# A nanobody against a DUF1840 protein, swap by swap

The target is a DUF1840 domain-containing protein from Betaproteobacteria: MLVKFTSSTSGQIMMFAPVARQLLEIVGKDCNARGVITTEQLPDAIHRLREASADAKNPDHAEAVSPDENEDAKESVHVGLGQRAYPLIELLEWTRKEDGYVLWEASGDF

The starting binder is a nanobody: DVQLVESGGGLVQPGGSLRLSCAASESDFSTNFMAWYRQGPGEQRELVAVISPKGKPDYADSVKGRFTISRDNAKNMVYLLMSNLRPEDTAVYYCNRYDGGPWGQGTQVTVSS

Computed backbone of the complex, before any changes:
């Protein structure tokens, strides 16, 4: 299932529902099929996403994971949160500069 | 109970215009994002336009430049002015809060050459 995020002033991005759920839960939103991050909510949403991305990038925590070797087990969930959040953070930041809002839409609740 | 009543649909020739209206009865209308959706035969419902509480619109690419969404918060009304209509705009049009609940019956728009 894909979730489409559309900026009222910029572009749009798509991501799979598990990723969108993770990011929207950080923002404090329910993962209903349709929703909005309002103009007034953009600063807090950006702050929450950046904070969560920084926590995942904590050097002590990140360095505890041995690199390695045959490691796809290093799940992109933990190490890649910042990379997963980056497209949405960028969309929100550009939208905030234009005093816009961001919508999302999926084929069902997720 | 929230009630949303769509009206203004009809039969129109290609290149023509229609103005759809949506009457809402809820007291918090002025704080909601409102939207128009449409559903063609055998298709899924798609977003056509959305308007913020403060009147900032956004449009699907397929209708941008031809359709205009507007609202009157004093009258609890949402409008969709459709211009330069094409056969592919034929659908049942629905009004709802963007993140809202059940759908109304909609209003049929038919663009026939």
């Amino acid at each position: 299932m894909l979730v489409k995020f559309t900026s009222s002033t910029s572009g749009q991005i798509m991501m799979f529902a598990p990723v969108a759920r993770q990011l929207l839960e950080i923002v404090g939103k329910d993962c209903n099929a349709r929703g909005v991050i309002t103009t007034e909510q953009l600063p807090d949403a950006i702050h929450r996403l950046r904070e969560a991305s920084a926590d995942a990038k904590n050097p002590d925590h990140a360095e505890a994971v041995s690199p390695d070797e045959n490691e796809d087990a290093k799940e992109s969930v933990h190490v890649g949160l910042g990379q997963r959040a980056y497209p949405l953070i960028e969309l929100l930041e550009w939208t905030r500069k234009e005093d816009g809002y961001v919508l999302w839409e999926a084929s069902g609740d997720f | 109970d929230v009630q949303l009543v769509e009206s203004g649909g009809g039969l129109v020739q290609p290149g023509g215009s229609l103005r759809l209206s949506c009457a809402a009865s809820e007291s918090d209308f002025s704080t909601n994002f409102m939207a128009w959706y449409r559903q063609g035969p055998g298709e899924q419902r798609e977003l056509v336009a959305v308007i913020s509480p403060k009147g900032k619109p956004d449009y699907a690419d397929s209708v941008k430049g031809r359709f205009t969404i507007s609202r009157d918060n004093a009258k609890n009304m949402v409008y969709l002015l459709m211009s330069n209509l094409r056969p592919e705009d034929t659908a049942v049009y629905y009004c709802n809060r963007y993140d809202g609940g059940p759908w109304g019956q909609g209003t049929q728009v038919t663009v026939s050459s």

The site centers on the target's strand residues Arg34 to Val36 and Leu103 to Glu105, with Tyr101 on a loop alongside. The binder's CDR3 lies against Arg34 and Gly35, its Phe33 in CDR1 reaches Val36 and Thr38, and its CDR2 gathers around Tyr101. At the rim, binder Lys54 and Lys56 form salt bridges with target Glu40 and Asp99, respectively.

Every structure and outcome here is a computer prediction, with no experiment behind it. Residues are numbered sequentially along each chain, not by an antibody scheme. Each variant is built from and compared with the reference, the best design so far.

## The center of the site

We begin in CDR3 with Y98N, and the predicted effect is strongly negative. In the reference, binder Tyr98 lies across target Arg34, Gly35 and Leu103 and hydrogen-bonds to the backbone of Trp104. With asparagine, the binder has no reliable placement. A small amide can hydrogen-bond, but probably cannot replace the ring's broad surface.

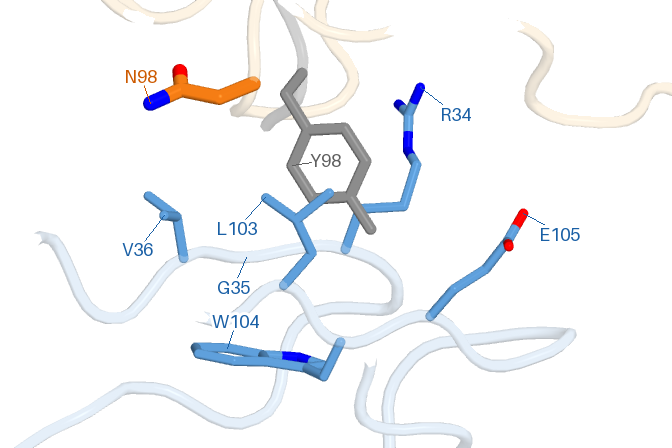
Y98N laid onto the reference pose near target Arg34, Gly35, Leu103 and Trp104, with the old side chain gray, the new one orange and the target's residues blue. Each close-up shows one of several predicted models, with close polar atoms joined by dashes; a bond that most other predictions lack is treated as absent in the text.

In CDR1, F33W is computed to be very unfavorable. Binder Phe33 rests against target Val36, Thr38 and Tyr101, a good setting for a nonpolar ring. Tryptophan leaves the binding pose uncertain, perhaps because its double ring is too large for that space.

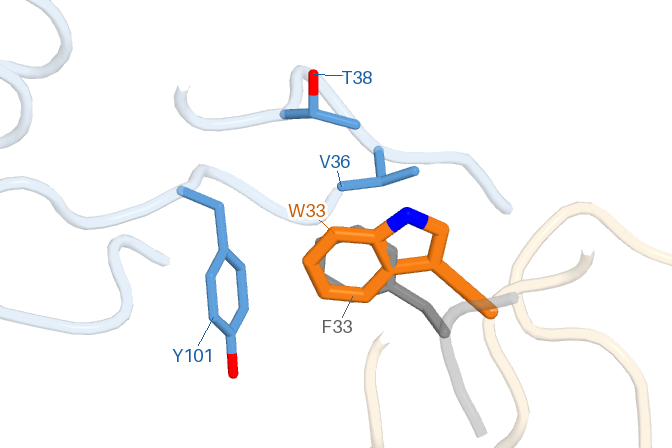
F33W beside target Val36, Thr38 and Tyr101.

With V50L in CDR2, we expect a weaker binder. Its Val50 touches target Tyr101 and Leu103. Leucine is also hydrophobic, yet no dependable pose emerges, so the extra bulk may be the trouble.

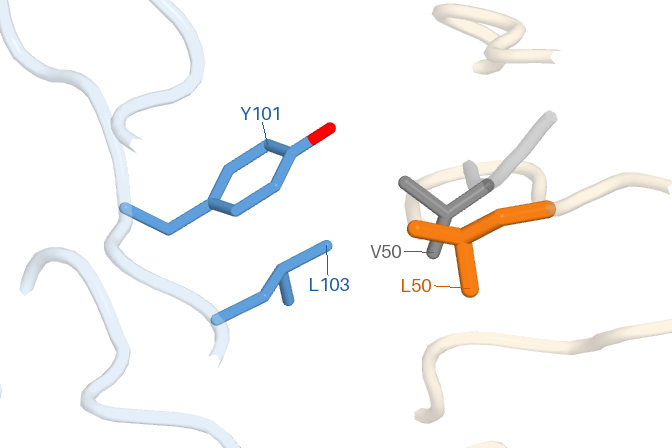
V50L beside target Tyr101 and Leu103.

Nearby, S52W has a large negative predicted effect. The binder's small Ser52 sits against target Tyr101, and with tryptophan the complex is no longer well defined. There may simply be little room beside that ring.

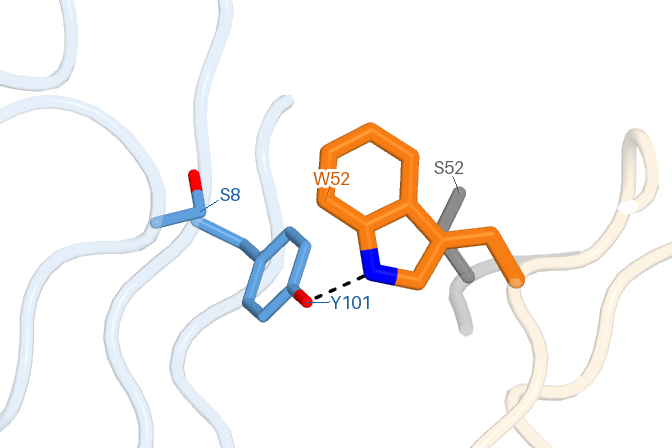
S52W near target Ser8 and Tyr101.

R97I and Y98V together are computed to be unfavorable. Binder Arg97 only grazes target Arg34, whereas Tyr98 spans both strands and bonds to the Trp104 backbone. The variant's placement is uncertain. Losing the ring is a plausible cause, though we cannot separate the swaps.

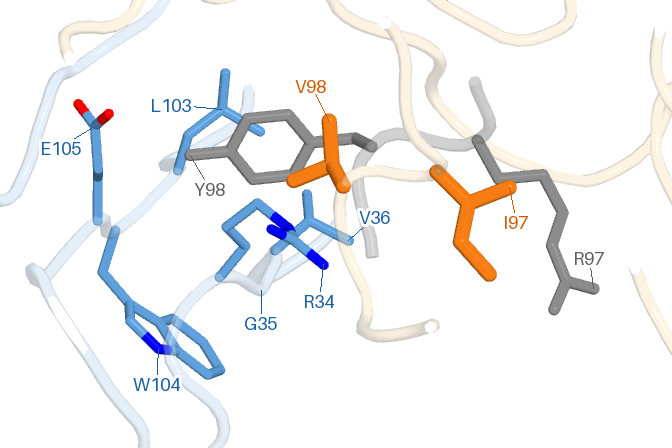
R97I and Y98V near target Arg34, Gly35, Leu103 and Trp104.

The S52F variant is expected to be a much weaker binder. Phenylalanine could in principle stack on target Tyr101, where the serine touches, but again no trustworthy pose appears. As with tryptophan, crowding seems likely.

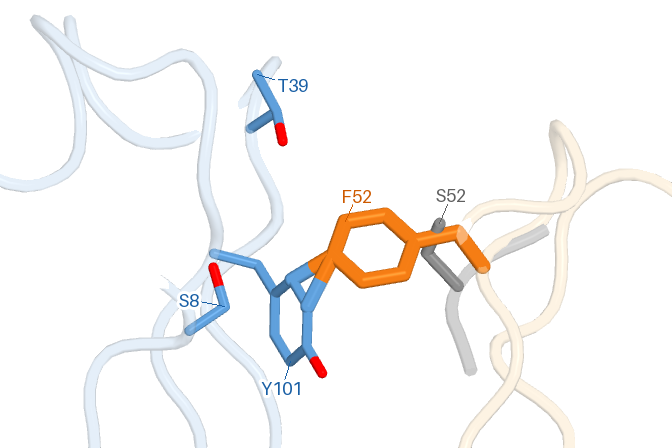
S52F near target Ser8, Thr39 and Tyr101.

## The flanks, at Val36 and the Tyr101 loop

D99E, in the binder's CDR3, is computed to be favorable. The aspartate only brushes target Arg34 and Gly35, while glutamate settles against Gly35 and Val36. The charge is the same, so the added reach probably matters. The gain comes even though binder Tyr37 loses a hydrogen bond to Arg34 and binder Lys56 loses its salt bridge with the target's Asp99. This variant becomes the reference.

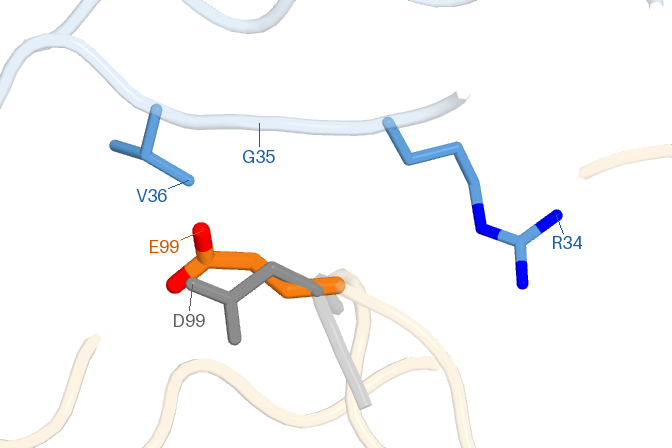
D99E beside target Arg34, Gly35 and Val36.

For K56R with P57H, the predicted effect is sharply negative. Binder Lys56 hydrogen-bonds to the backbone of target Asp99 and, through its own backbone, to Tyr101. Arginine keeps the Asp99 bond and leans on Tyr101, but loses the bond to it. Binder Pro57 only skims Tyr101, and histidine finds no lasting contact. Binder Phe33 also slips off target Thr38. Removing the rigid proline may reshape CDR2, though either swap could be responsible.

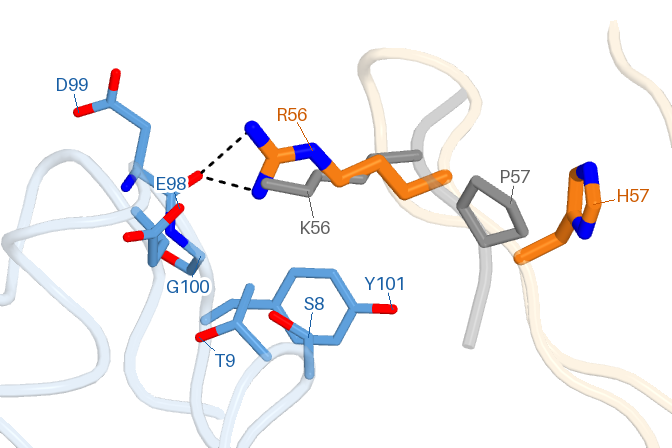
K56R and P57H near target Ser8, Asp99 and Tyr101.

Pairing S52N with K56H gives what is expected to be a weaker binder. Asparagine touches target Tyr101 as serine does. Histidine keeps the backbone bond to Tyr101 and rests against it, but lacks lysine's bond to the target's Asp99 backbone, perhaps for want of reach. Binder Tyr37 regains its bond to Arg34, evidently too little to compensate. We cannot assign the loss to one swap.

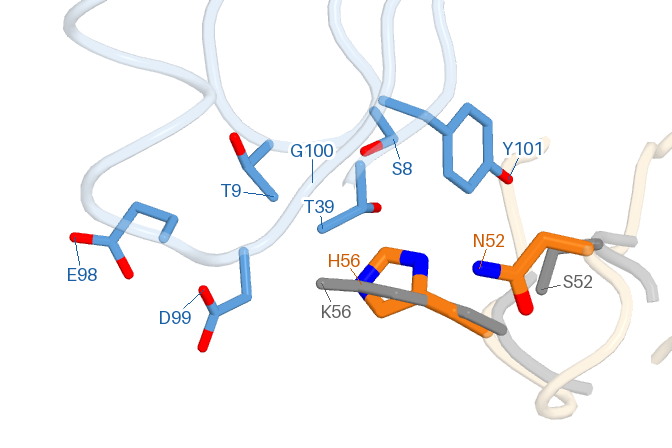
S52N and K56H near target Asp99 and Tyr101.

## Along the strand from Arg34

Back in CDR3, Y98R is computed to be highly unfavorable. In the current reference, binder Tyr98 has its earlier contacts plus a backbone hydrogen bond to target Arg34. With arginine, the pose becomes unreliable. A flexible, positive side chain is probably a poor substitute for a ring, especially beside another arginine.

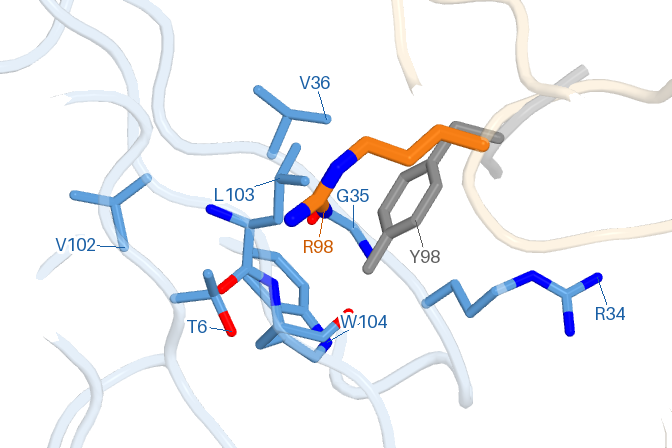
Y98R laid onto the reference pose near target Arg34, Gly35, Leu103 and Trp104.

N32D with Y98H has a large positive predicted effect. Binder position 32 makes no lasting target contact as either residue. His98 keeps the tyrosine's contacts, and adds packing against target Glu105 and a hydrogen bond to the Gly35 backbone. Around it, binder Tyr37 recovers its bond to Arg34, the backbone of binder Arg97 also bonds to Arg34, and binder Leu47 meets Glu105.

Histidine offers a compact, flat ring with hydrogen-bonding nitrogens, a combination that asparagine, valine and arginine lack. That may suit the exposed backbone here, but without either swap alone we cannot divide the credit. Both go into the new reference.

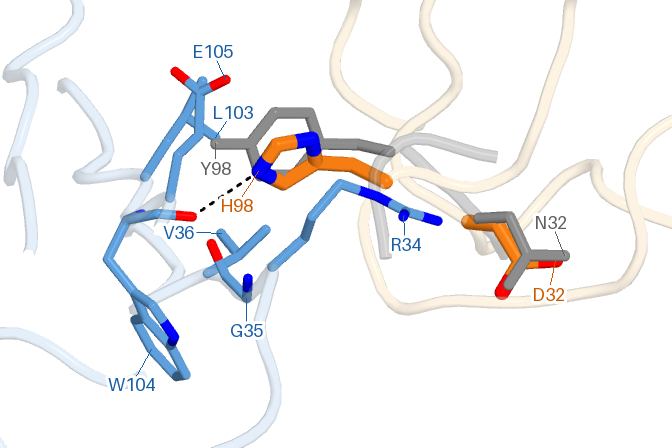
N32D and Y98H, with target Arg34, Gly35, Leu103, Trp104 and Glu105.

The predicted effect of F33V is strongly negative. The binder's ring against target Val36, Thr38 and Tyr101 is gone, and no convincing pose remains. Valine is nonpolar, but presumably too short to span those residues.

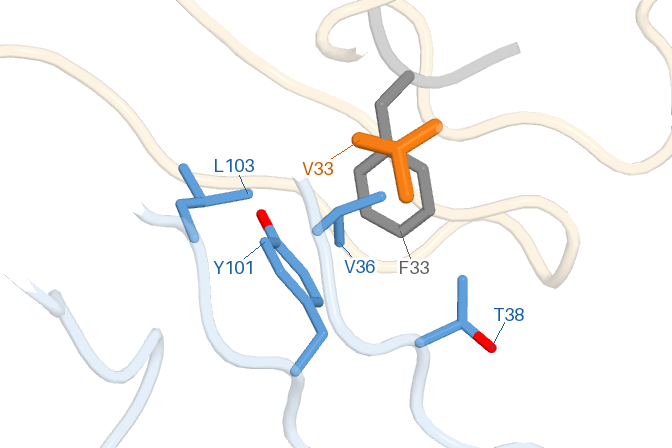
F33V near target Val36, Thr38 and Tyr101.

F33Q, too, is expected to give a far weaker binder, and its placement is just as unresolved. Glutamine is longer than valine, but brings a flexible, polar group to the patch that phenylalanine covers. Taken with tryptophan, these results suggest that both size and a flat, nonpolar face matter.

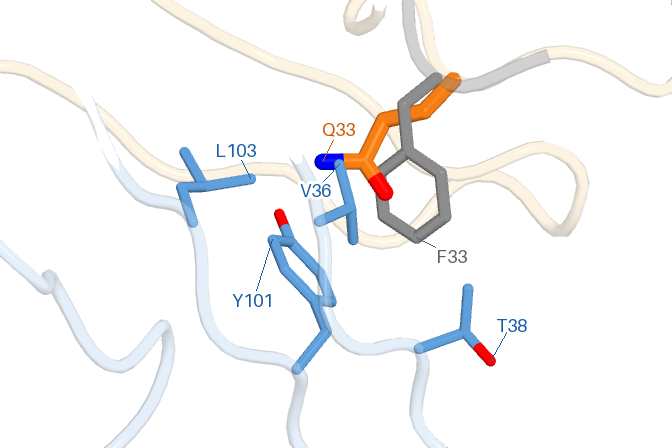
F33Q laid onto the reference pose near target Val36, Thr38 and Tyr101.

## Between Ser8 and Leu103

The combination of D58N and G100E is computed to be very unfavorable. Binder Asp58 touches target Ser8; asparagine keeps that contact and adds a hydrogen bond to the Ser7 backbone. Binder position 100 only grazes Arg34 before and after, so the glutamate gains no salt bridge. Meanwhile, binder Tyr37 and Arg97 lose their bonds to Arg34, and Leu47 leaves Glu105. CDR3 may need glycine's backbone freedom, although the swaps are not tested apart.

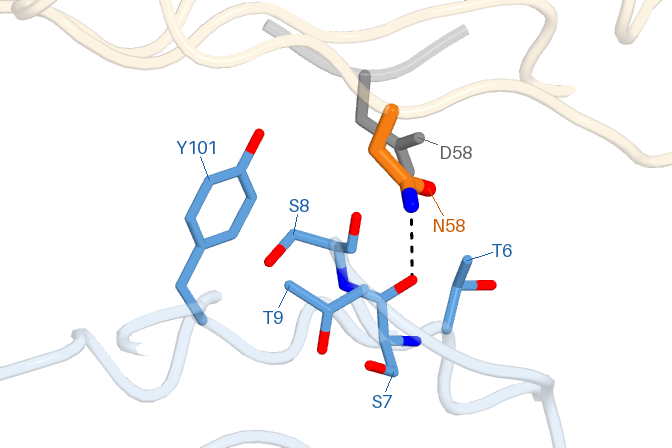
D58N near target Thr6, Ser7, Ser8 and Tyr101.

V50I has a negative predicted effect. Isoleucine touches target Tyr101 and Leu103 just as valine does, and binder Leu47 even gains contact with Leu103. The contacts do not explain the loss, but since leucine also falls short, the fit may be sensitive to a single extra carbon.

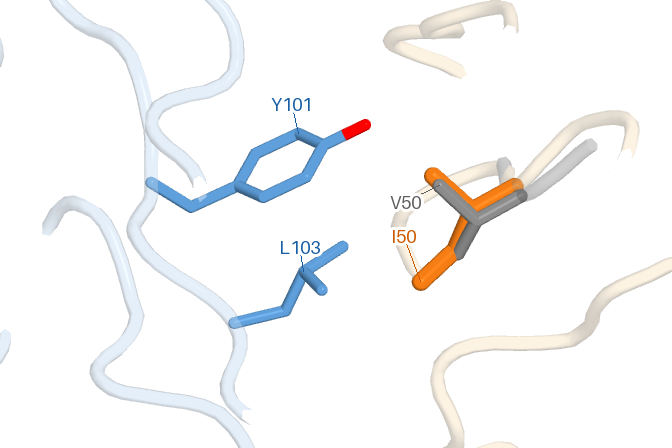
V50I beside target Tyr101 and Leu103.

With D58Y, the design is expected to be a stronger binder. Where the binder's aspartate reaches only target Ser8, tyrosine lies against Thr6, Ser8, Tyr101 and Leu103, and its backbone hydrogen-bonds to Tyr101. The ring appears to cover a partly nonpolar surface that a short, charged side chain leaves unused. We carry this swap into the reference.

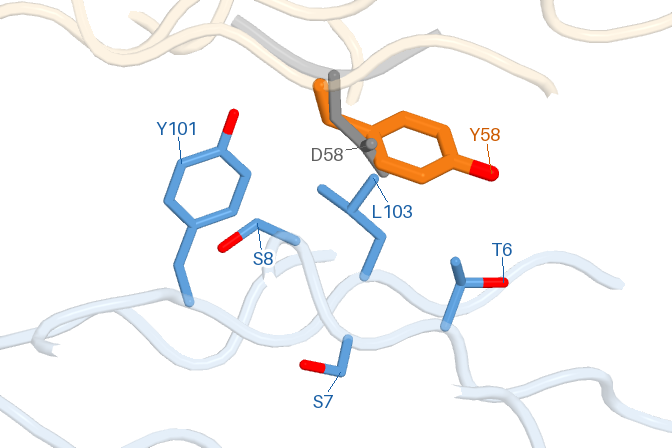
D58Y among target Thr6, Ser8, Tyr101 and Leu103.

## CDR3 beside Arg34 and Gly35

N96Y is computed to be unfavorable. Binder Asn96 hardly reaches target Arg34, and tyrosine does no more. Elsewhere, binder Tyr37 gains a hydrogen bond to Glu105 but stops packing against Arg34, binder Arg97 loses its backbone bond to Arg34, and binder Tyr58 comes off Leu103. The larger side chain seems to disturb its neighbors while adding little itself.

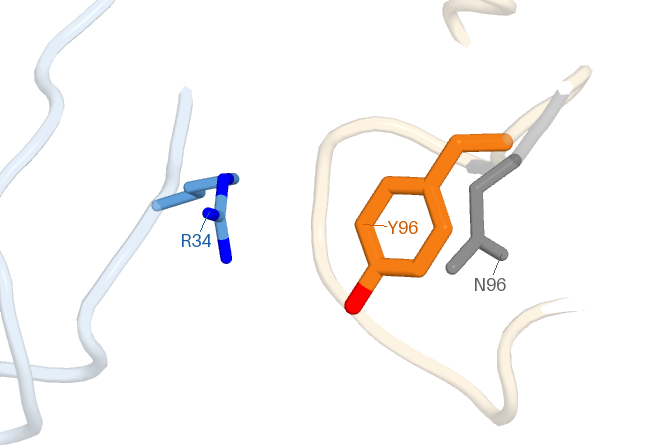
N96Y near target Arg34.

For N96K, the predicted effect is also negative. Lysine does make firmer contact with target Arg34 than asparagine, but brings two positive charges close together. Binder Tyr37, Tyr58 and Arg97 show the same changes as with tyrosine. Repulsion may contribute, yet the shared pattern points to bulk as the common problem.

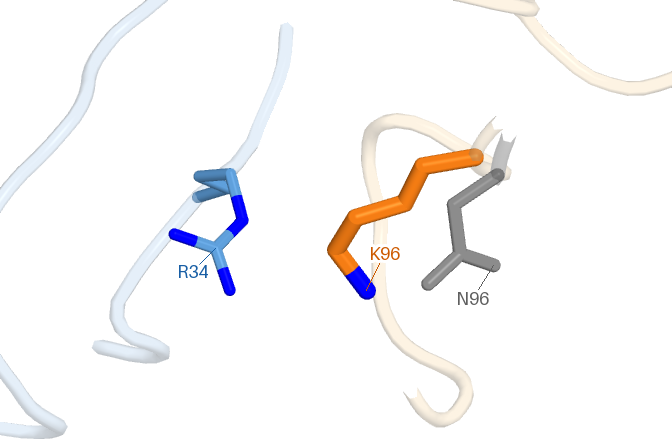
N96K near target Arg34.

E99P is expected to make a much weaker binder. Its Glu99 lies on target Gly35 and Val36, while proline keeps only Gly35. Binder His98 also loses its backbone bond to Arg34, and Tyr58 its contact with Leu103. Proline probably both shortens the reach and constrains the backbone next to His98.

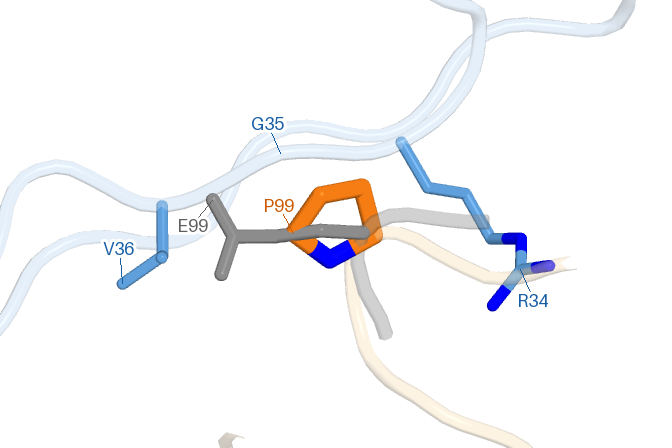
E99P beside target Arg34, Gly35 and Val36.

## What this target wants from a binder

The best design overall carries N32D, D58Y, Y98H and D99E. It has a confidently modelled interface and is expected to be a much stronger binder than the start.

Its sequence is: DVQLVESGGGLVQPGGSLRLSCAASESDFSTDFMAWYRQGPGEQRELVAVISPKGKPYYADSVKGRFTISRDNAKNMVYLLMSNLRPEDTAVYYCNRHEGGPWGQGTQVTVSS

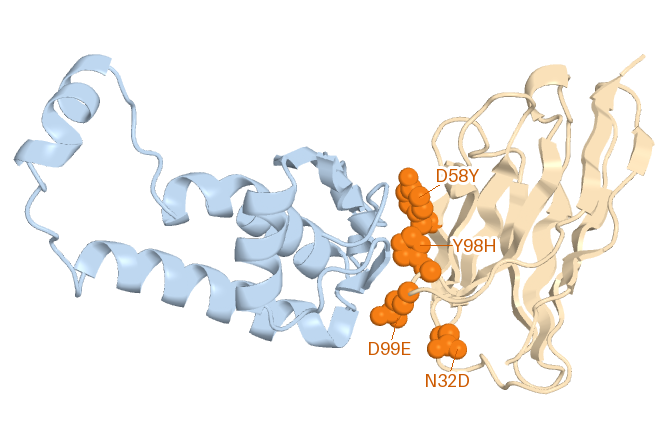
The whole final complex, with the target pale blue, the binder pale orange and the side chains that differ from the start as orange spheres.

Along the target's Arg34 and Leu103 strands, the predictions favor a flat, hydrogen-bonding ring at binder position 98, with histidine doing best in the company of Asp32. Next door, they favor glutamate at 99, long enough to reach target Val36. Binder Tyr37, Trp103 and the Arg97 backbone complete the setting around Arg34.

Around target Tyr101, they favor matching size to space: phenylalanine at binder position 33, valine at 50, a small serine at 52, and tyrosine at 58, where a ring can extend to target Thr6 and Leu103. Binder Lys54 keeps its salt bridge with target Glu40, though it is never varied. Binder Lys56, Pro57 and Gly100 look worth keeping, on the evidence of paired swaps only.

The predictions argue against extra bulk at binder positions 50, 52 and 96, against tryptophan, valine or glutamine at 33, against giving up the ring at 98, and against proline at 99. New positive charge beside target Arg34 also looks risky. Above all, they favor additions that leave the surrounding fit largely intact, since a new contact alone often fails to improve the design.